Researcher: The target is the HAD family phosphatase from Massilicoli timonensis: MKKAVIFDMDGVLIDSESVYRKQLIDYLNDKGAVFTDSDLNAIAGGTSKHYDALFHRLLGDAMGEKEVFAEMNQRYGRFQDWKSVMFPHLKELIEYLKEKGYRMIVASSSRMFEIEEIVKAIELDSYFEFYLSGEMFHESKPNPAIYIEAAKRLGLDASECVVIEDSTYGIEAAVRAHMSVIARRDDRFGYDQSEADYLIDDYREVKALLEVME

The starting minibinder is: LSAPEIRITVEADGRRYSVSFRRVREDPLRYLAFIWDDDGDFAYLGDIFERDGRLFAFVVDADGRPLVEFELASSDPEEVAKQIIREADAAQ

The two are predicted to dock like this:
């Protein structure tokens, strides 16, 4: 019987990848870089290492993730309205899960302050018991460490946890942690979602799927 | 009905629907059918189950209210979807 739902943040709670991708395309064009959709897909849902590899190649060794995003923040600011890019019916699902006594946490590759800021901005901070940030772990997704730690802090077996993910690496991490995986289908970024137990098109599907999961 | 996931579009009584089938058990067979109308609104949920070698559907509306239960006339996904929609519409 499932007792906890572990949420990824980017591409699960909010459509952040589309926001970042648009800004990145504008930035790279301004820098005169030559890049492809394949280049951008290679870093979608990725880590700092993936970003560094791309930016070093496109912009030179002095330009990694930190340098690029610092410059992008200076140019475009932090004027994103995170609430406007929440996925439809997410709050309905979260309220159902609370009513049914499911435990809920966020496990994200993002830094802790980003997780806290975004979850508060979308007004869901009161529903989650705690957050796990990728910065707490030596290895990033697809390493299962973040999901293993989630189950440990919840005091639950992996079989009692369901992960909601979207990305290739996030799904793989959850599978390697021996957890059930529901993937929010997203064909925009070249993800391989085939290892998830269920692919959904709408969060209204999750309630029924959880009721039939053992 | 045999694949773990089946996504189709069907037309029933002049209206178009998107239907997603999710297999939740192989033996005895069980599927969930999520049925969306042409505006993208959730219309029906079908719980398709096998009993004594025969297939049945129990259908609820978007709010989870029971509508109808019946034996399926076919195991073809398109015909299953059409039957669920027609039976559910008639039950309202």
């Amino acid at each position: 019987m499932k007792k906890a739902v572990i949420f990824d943040m980017d591409g699960v709670l909010i459509d952040s990848e589309s926001v970042y991708r648009k800004q990145l395309i504008d930035y790279l064009n301004d820098k005169g870089a030559v890049f492809t959709d394949s280049d951008l897909n290679a870093i979608a849902g990725g880590t700092s290492k993936h970003y560094d590899a791309l930016f070093h190649r496109l912009l030179g060794d002095a330009m990694g993730e930190k340098e690029v995003f610092a410059e992008m923040n200076q140019r475009y600011g932090r004027f994103q309205d995170w609430k406007s890019v929440m996925f439809p019916h997410l709050k309905e699902l979260i309220e159902y899960l609370k009513e049914k006594g499911y435990r809920m946490i966020v496990a994200s590759s993002s830094r802790m302050f980003e997780i806290e800021e975004i979850v508060k901005a979308i007004e869901l901070d009161s529903y989650f018991e705690f957050y796990l940030s990728g910065e707490m772990f030596h290895e990033s997704k697809p390493n299962p460490a973040i999901y293993i730690e989630a189950a440990k802090r919840l005091g639950l077996d992996a079989s009692e946890c369901v992960v909601i993910e979207d990305s290739t690496y996030g799904i793989e991490a959850a599978v390697r942690a021996h957890m059930s995986v529901i993937a929010r289908r997203d064909d925009r970024f070249g993800y391989d979602q085939s290892e998830a137990d269920y692919l959904i098109d709408d969060y209204r599907e999750v309630k029924a799927l959880l009721e039939v999961m053992e | 009905l045999s694949a773990p996931e089946i996504r189709i579009t069907v037309e029933a009584d002049g209206r178009r629907y998107s239907v997603s089938f999710r297999r939740v058990r192989e033996d005895p067979l069980r599927y969930l059918a999520f049925i969306w109308d042409d505006d993208g609104d959730f219309a029906y949920l079908g719980d398709i189950f096998e009993r004594d070698g025969r297939l049945f559907a129990f259908v609820v509306d978007a709010d989870g209210r029971p509508l109808v239960e019946f034996e399926l006339a076919s195991s073809d996904p398109e015909e299953v979807a059409k039957q669920i929609i027609r039976e559910a519409d008639a039950a309202q």

Modeller: Every structure and every effect on binding here is computed rather than measured.

Researcher: Which way does affinity move with E5Q+R22S+R23Y in the binder?

Modeller: Downward, by prediction. Q5 loses the salt bridge to target R185. The short S22 loses the bridge to target E205 and the hydrogen bond to L199's backbone, which a new bond from binder S20 to target D201 apparently cannot offset.

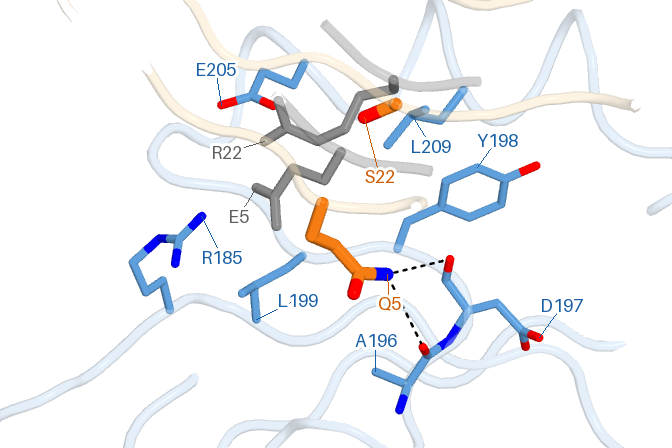
R22S and E5Q near target R185, L199 and E205, with old side chains gray, new ones orange and target residues blue. Dashes in these pictures mark polar contacts in a single prediction; the text goes by what most predictions agree on, which may be fewer bonds.

Researcher: Is E5Q+R7M+R30Y deleterious to binding?

Modeller: Yes, severely, in the prediction. No reliable pose emerges. Binder E5 and R7 pair with target R185 and D201, and neutral replacements cannot form those salt bridges.

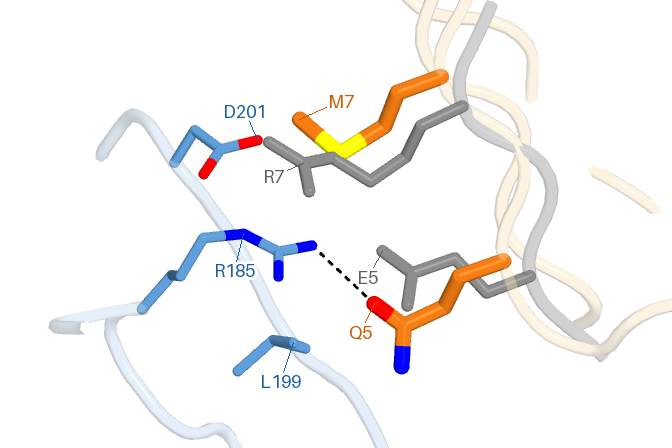
R7M and E5Q near target R185, L199 and D201.

Researcher: Does E5Y+R23W+F34Y+F42N give better affinity than the incumbent has?

Modeller: No, poorer predicted affinity. The binder shifts, and Y34 keeps target E205 but loses A208 and L209. A hydroxyl may suit that nonpolar patch badly.

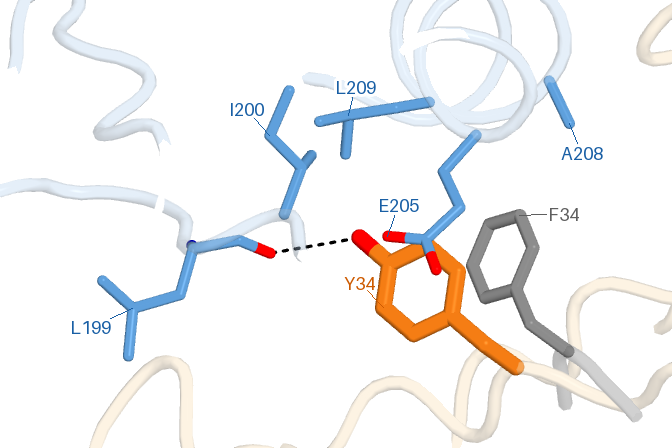
F34Y near target E205, A208 and L209.

Researcher: Where does affinity go with R7D+R22Y+R30I+L32E?

Modeller: Far downward, as modelled, with no dependable placement. D7 would face acidic target D201, and E32 would put charge against nonpolar target A208 and V212, both plausible penalties.

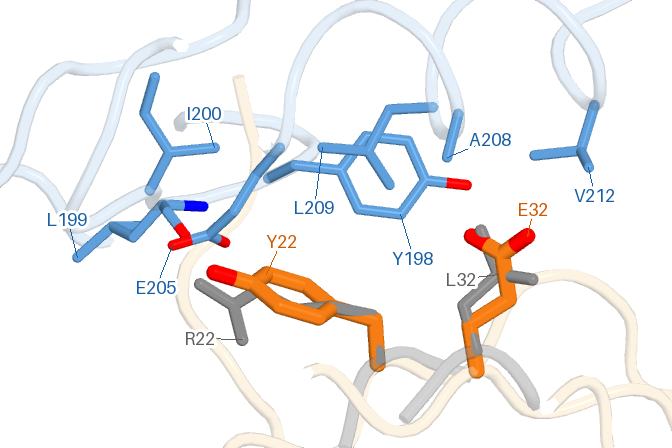
R22Y and L32E overlaid on the incumbent's pose, near target Y198, A208 and V212.

Researcher: Does R22Q+R30M+W36M harm binding?

Modeller: Yes, the predicted harm is large, and the pose is uncertain. Binder W36 lies against target D202, R204 and E205, and methionine may be too narrow to replace its ring.

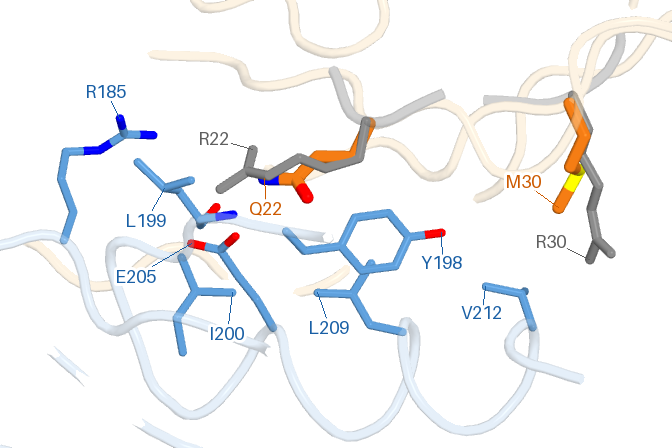
R22Q and R30M overlaid on the incumbent's pose, near target L199, E205 and V212.

Researcher: Does E5W+R7W+L32I+F42W improve on the incumbent's affinity?

Modeller: No, computed affinity is far poorer. There is no trustworthy pose, perhaps because bulky rings replace the charged partners of target R185 and D201.

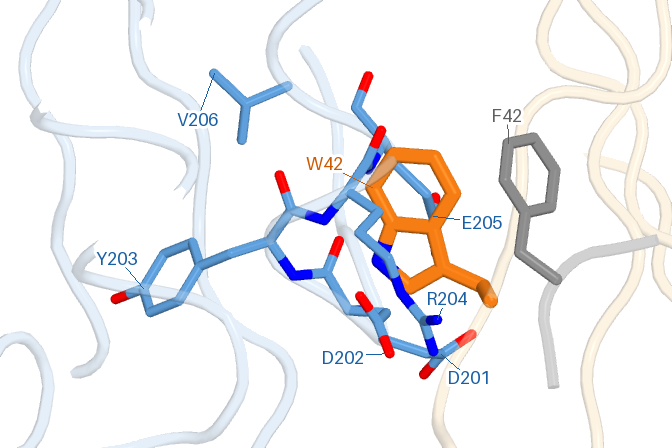
F42W overlaid on the incumbent's pose, near target R204 and E205.

Researcher: Which way does R22Y+L32V+F34V+F42W move affinity?

Modeller: Sharply downward, by prediction, leaving the placement unresolved. Valines at binder positions 32 and 34 would probably cover less of the target helix bearing A208, L209 and V212.

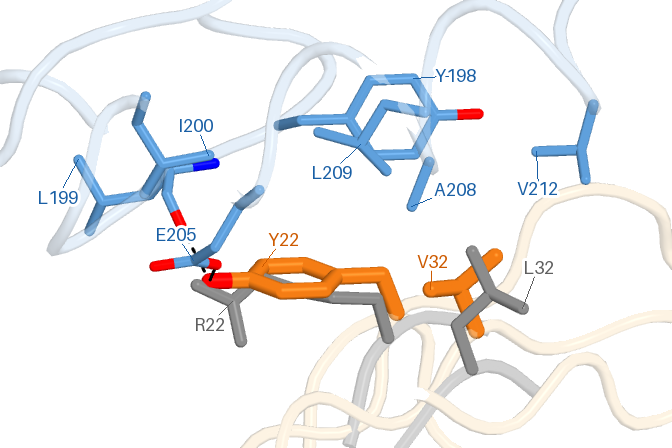
R22Y and L32V near target Y198, A208 and V212.

Researcher: Is E5D+R22V+R30Q+F34R deleterious?

Modeller: Yes, predicted binding weakens. The binder sits elsewhere, with R34 bridging to target E135 near R111, and Q30 against target F130. Arginine may be unwelcome on the original nonpolar patch.

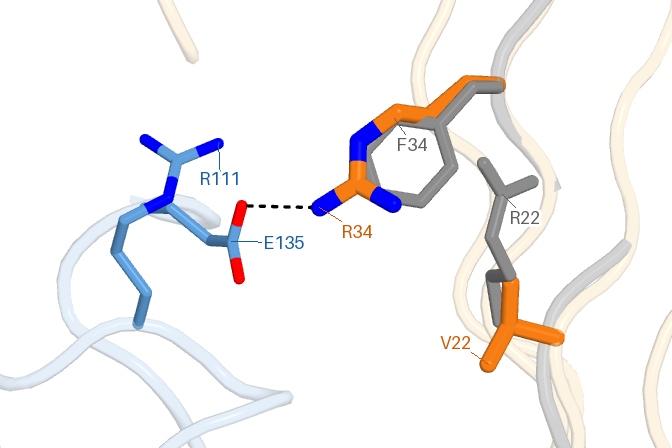
R22V and F34R with target R111 and E135, the old binder overlaid on the new pose.

Researcher: Does R22N+V24L+F34K+F42D bind better than the incumbent?

Modeller: No, far worse, as modelled, and without a credible pose. Two aromatic residues become charged, which may undermine packing along the target helix.

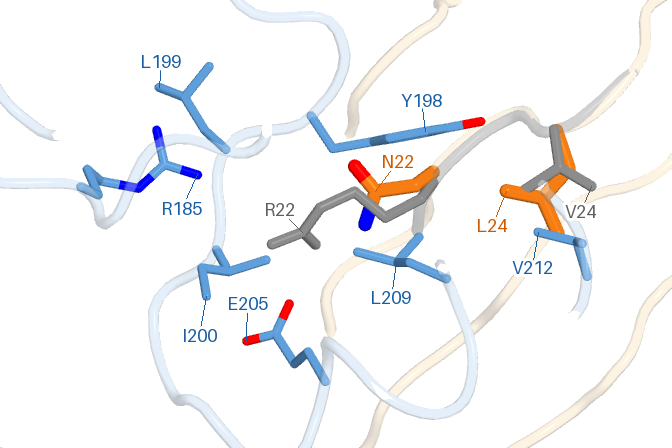
R22N and V24L overlaid on the incumbent's pose, near target Y198, L199 and V212.

Researcher: Where does S20T+R30M+W36R+F42Y take affinity?

Modeller: Steeply downward, in the prediction. The new contacts cannot be read reliably, but W36R would replace a broad ring with a positive charge beside target R204.

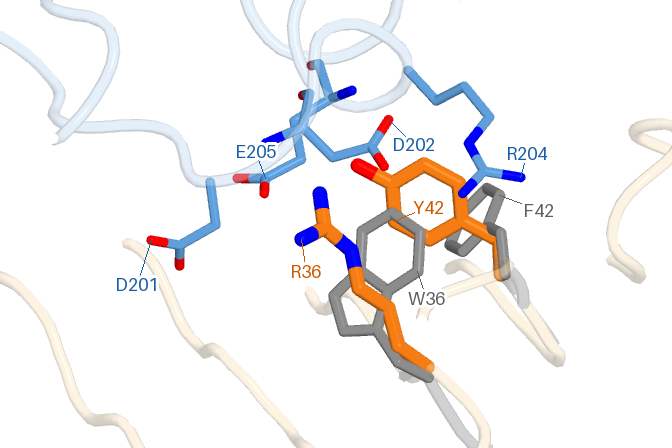
W36R and F42Y overlaid on the incumbent's pose, near target D202, R204 and E205.

Researcher: Is E5R+R7L+R22V harmful to binding?

Modeller: Yes, very harmful, by prediction. R5 takes over the bridge to target D201 but sits near the like charge of R185. L7 only grazes those two, and V22 retains just target Y198, so one new bridge seems poor compensation.

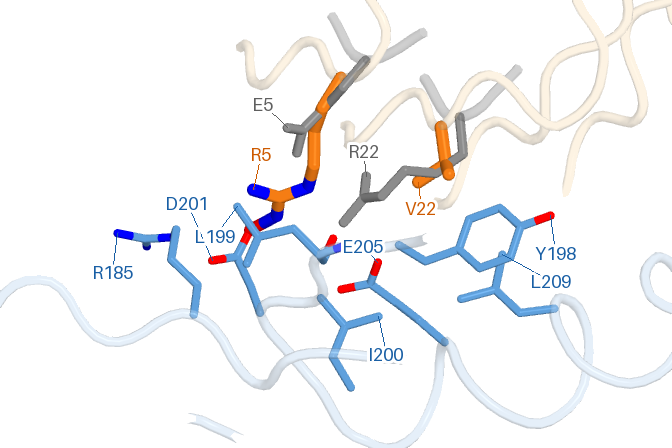
R22V and E5R near target R185, Y198 and D201.

Researcher: Does V68A+R86E+D89N give better affinity?

Modeller: No, about equal predicted affinity. None of these positions steadily touches the target, before or after. Binder V24 loses target Y198 at little apparent cost, and the starting design remains the incumbent.

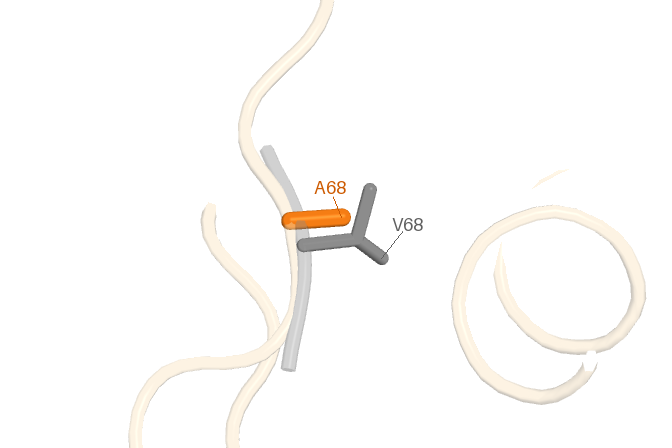
V68A, with no target residue close enough to draw.

Researcher: Which direction does affinity take with E5I+R7K+L32A+F34L?

Modeller: Far downward, as computed, with no settled pose. Lysine preserves position 7's charge, but target R185 loses its acidic partner, and smaller residues at binder positions 32 and 34 probably pack less fully.

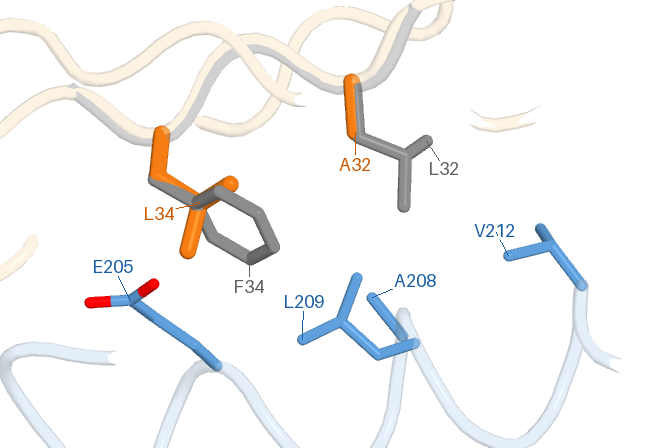
F34L and L32A overlaid on the incumbent's pose, near target A208, L209 and V212.

Researcher: Is S20H+V24F+F34E deleterious?

Modeller: Yes, it is predicted to be. In a shifted pose, E34 loses target A208 and L209 and lies near E205, where repulsion is likely. Binder F24 keeps target Y198 but loses V212.

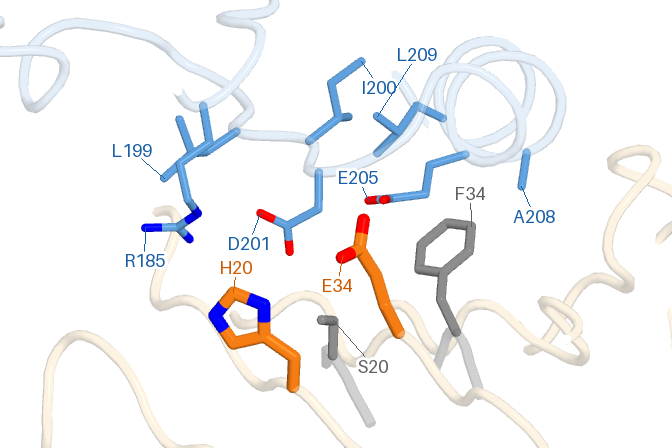
F34E and S20H near target R185, D201 and E205.

Researcher: Does E5K+R23F+F42W beat the incumbent's affinity?

Modeller: No, predicted affinity is much poorer, and no convincing placement appears. Reversing the charge at binder position 5 could turn attraction to target R185 into repulsion.

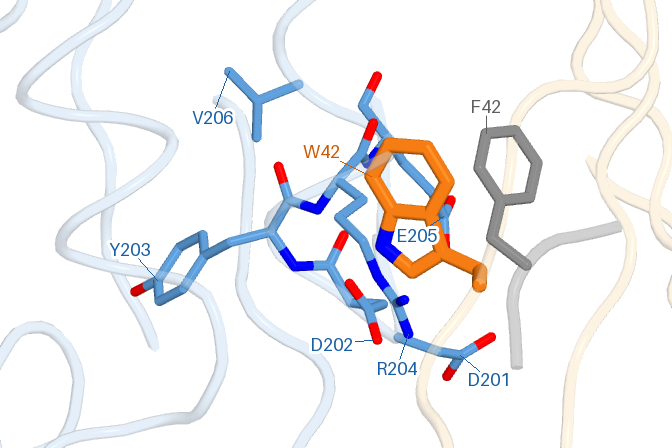
F42W overlaid on the incumbent's pose, near target D202, R204 and E205.

Researcher: Which way does affinity move with T9E+R22Q+R25K+L32Y?

Modeller: Upward, by prediction, so this design becomes the incumbent. The pose shifts. Where L32 touched target A208 and V212, Y32 covers target Y198, L209 and V212 and hydrogen-bonds to V212's backbone, which a leucine side chain cannot do.

Q22 gives up the bridge to target E205 but keeps the bond to L199's backbone and removes a positive charge near R185. Binder K25 and R30 gain bridges to target E214, while E9 makes no steady contact. No single change can take the credit.

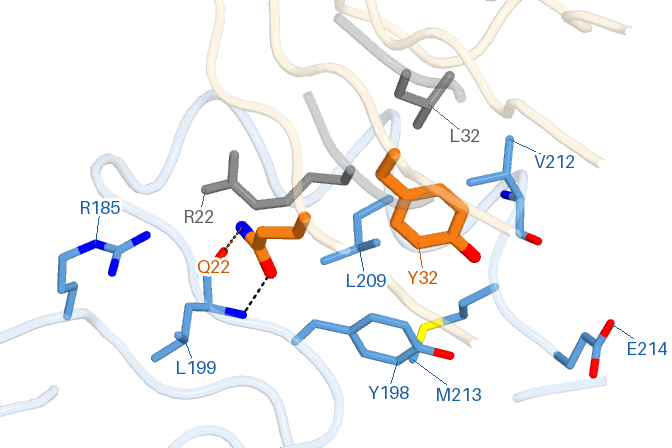
R22Q and L32Y near target Y198, L199, L209 and V212.

Researcher: Is adding E5W+F34T+W36Y deleterious?

Modeller: Yes, modelled binding weakens, so the incumbent stays. W5 touches target R185 without a salt bridge. T34 and Y36 both keep target E205, but Y36 loses target D202 and R204, suggesting that the smaller ring covers too little.

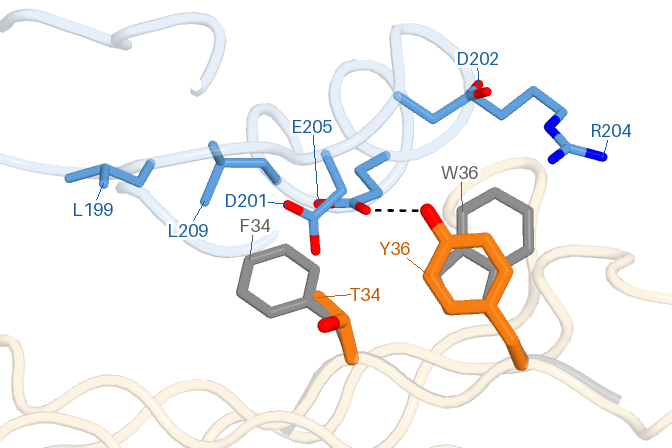
W36Y and F34T near target D202, R204 and E205.

Researcher: Does S2N+V24A+Y44V give better affinity than the incumbent has?

Modeller: Yes, better predicted affinity, and all three changes are kept. A24 loses target Y198, and positions 2 and 44 have no steady contact before or after. Binder K25 moves from target E214 to E195 and D197, possibly because its loop settles differently, but the contacts do not clearly explain the gain.

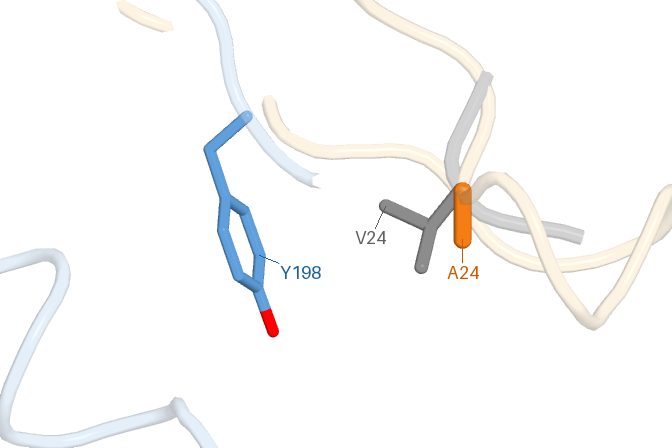
V24A near target Y198.

Researcher: Which design is best overall?

Modeller: The one carrying S2N+T9E+R22Q+V24A+R25K+L32Y+Y44V, which has a confidently modelled interface and is predicted to bind far better than the start: LNAPEIRIEVEADGRRYSVSFQRAKEDPLRYYAFIWDDDGDFAVLGDIFERDGRLFAFVVDADGRPLVEFELASSDPEEVAKQIIREADAAQ

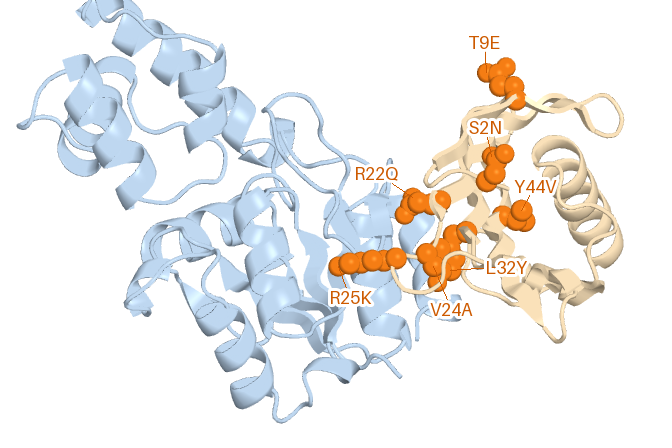
The final complex, with the target pale blue, the binder pale orange and side chains differing from the start as orange spheres.

Researcher: What does this target want from a binder?

Modeller: The predictions favor a sheet laying large aromatic side chains along the target helix from R204 to V212. Binder Y32 meets target Y198 and V212, F34 meets target E205 and L209, and W36 meets target D202, R204 and E205. Binder F42 and L45 extend that packing.

Around this core they favor complementary polar groups: acidic E5 for target R185, basic R7 for target D201, basic K25 and R30 for target E195 and E214, and a hydrogen-bonding side chain such as Q22 for the backbone of target L199.

They disfavor designs that remove or reverse the charges at binder positions 5 and 7, put small or acidic residues at 32, or replace F34, W36 or F42. Because the changes always come in groups, each of these preferences is an inference.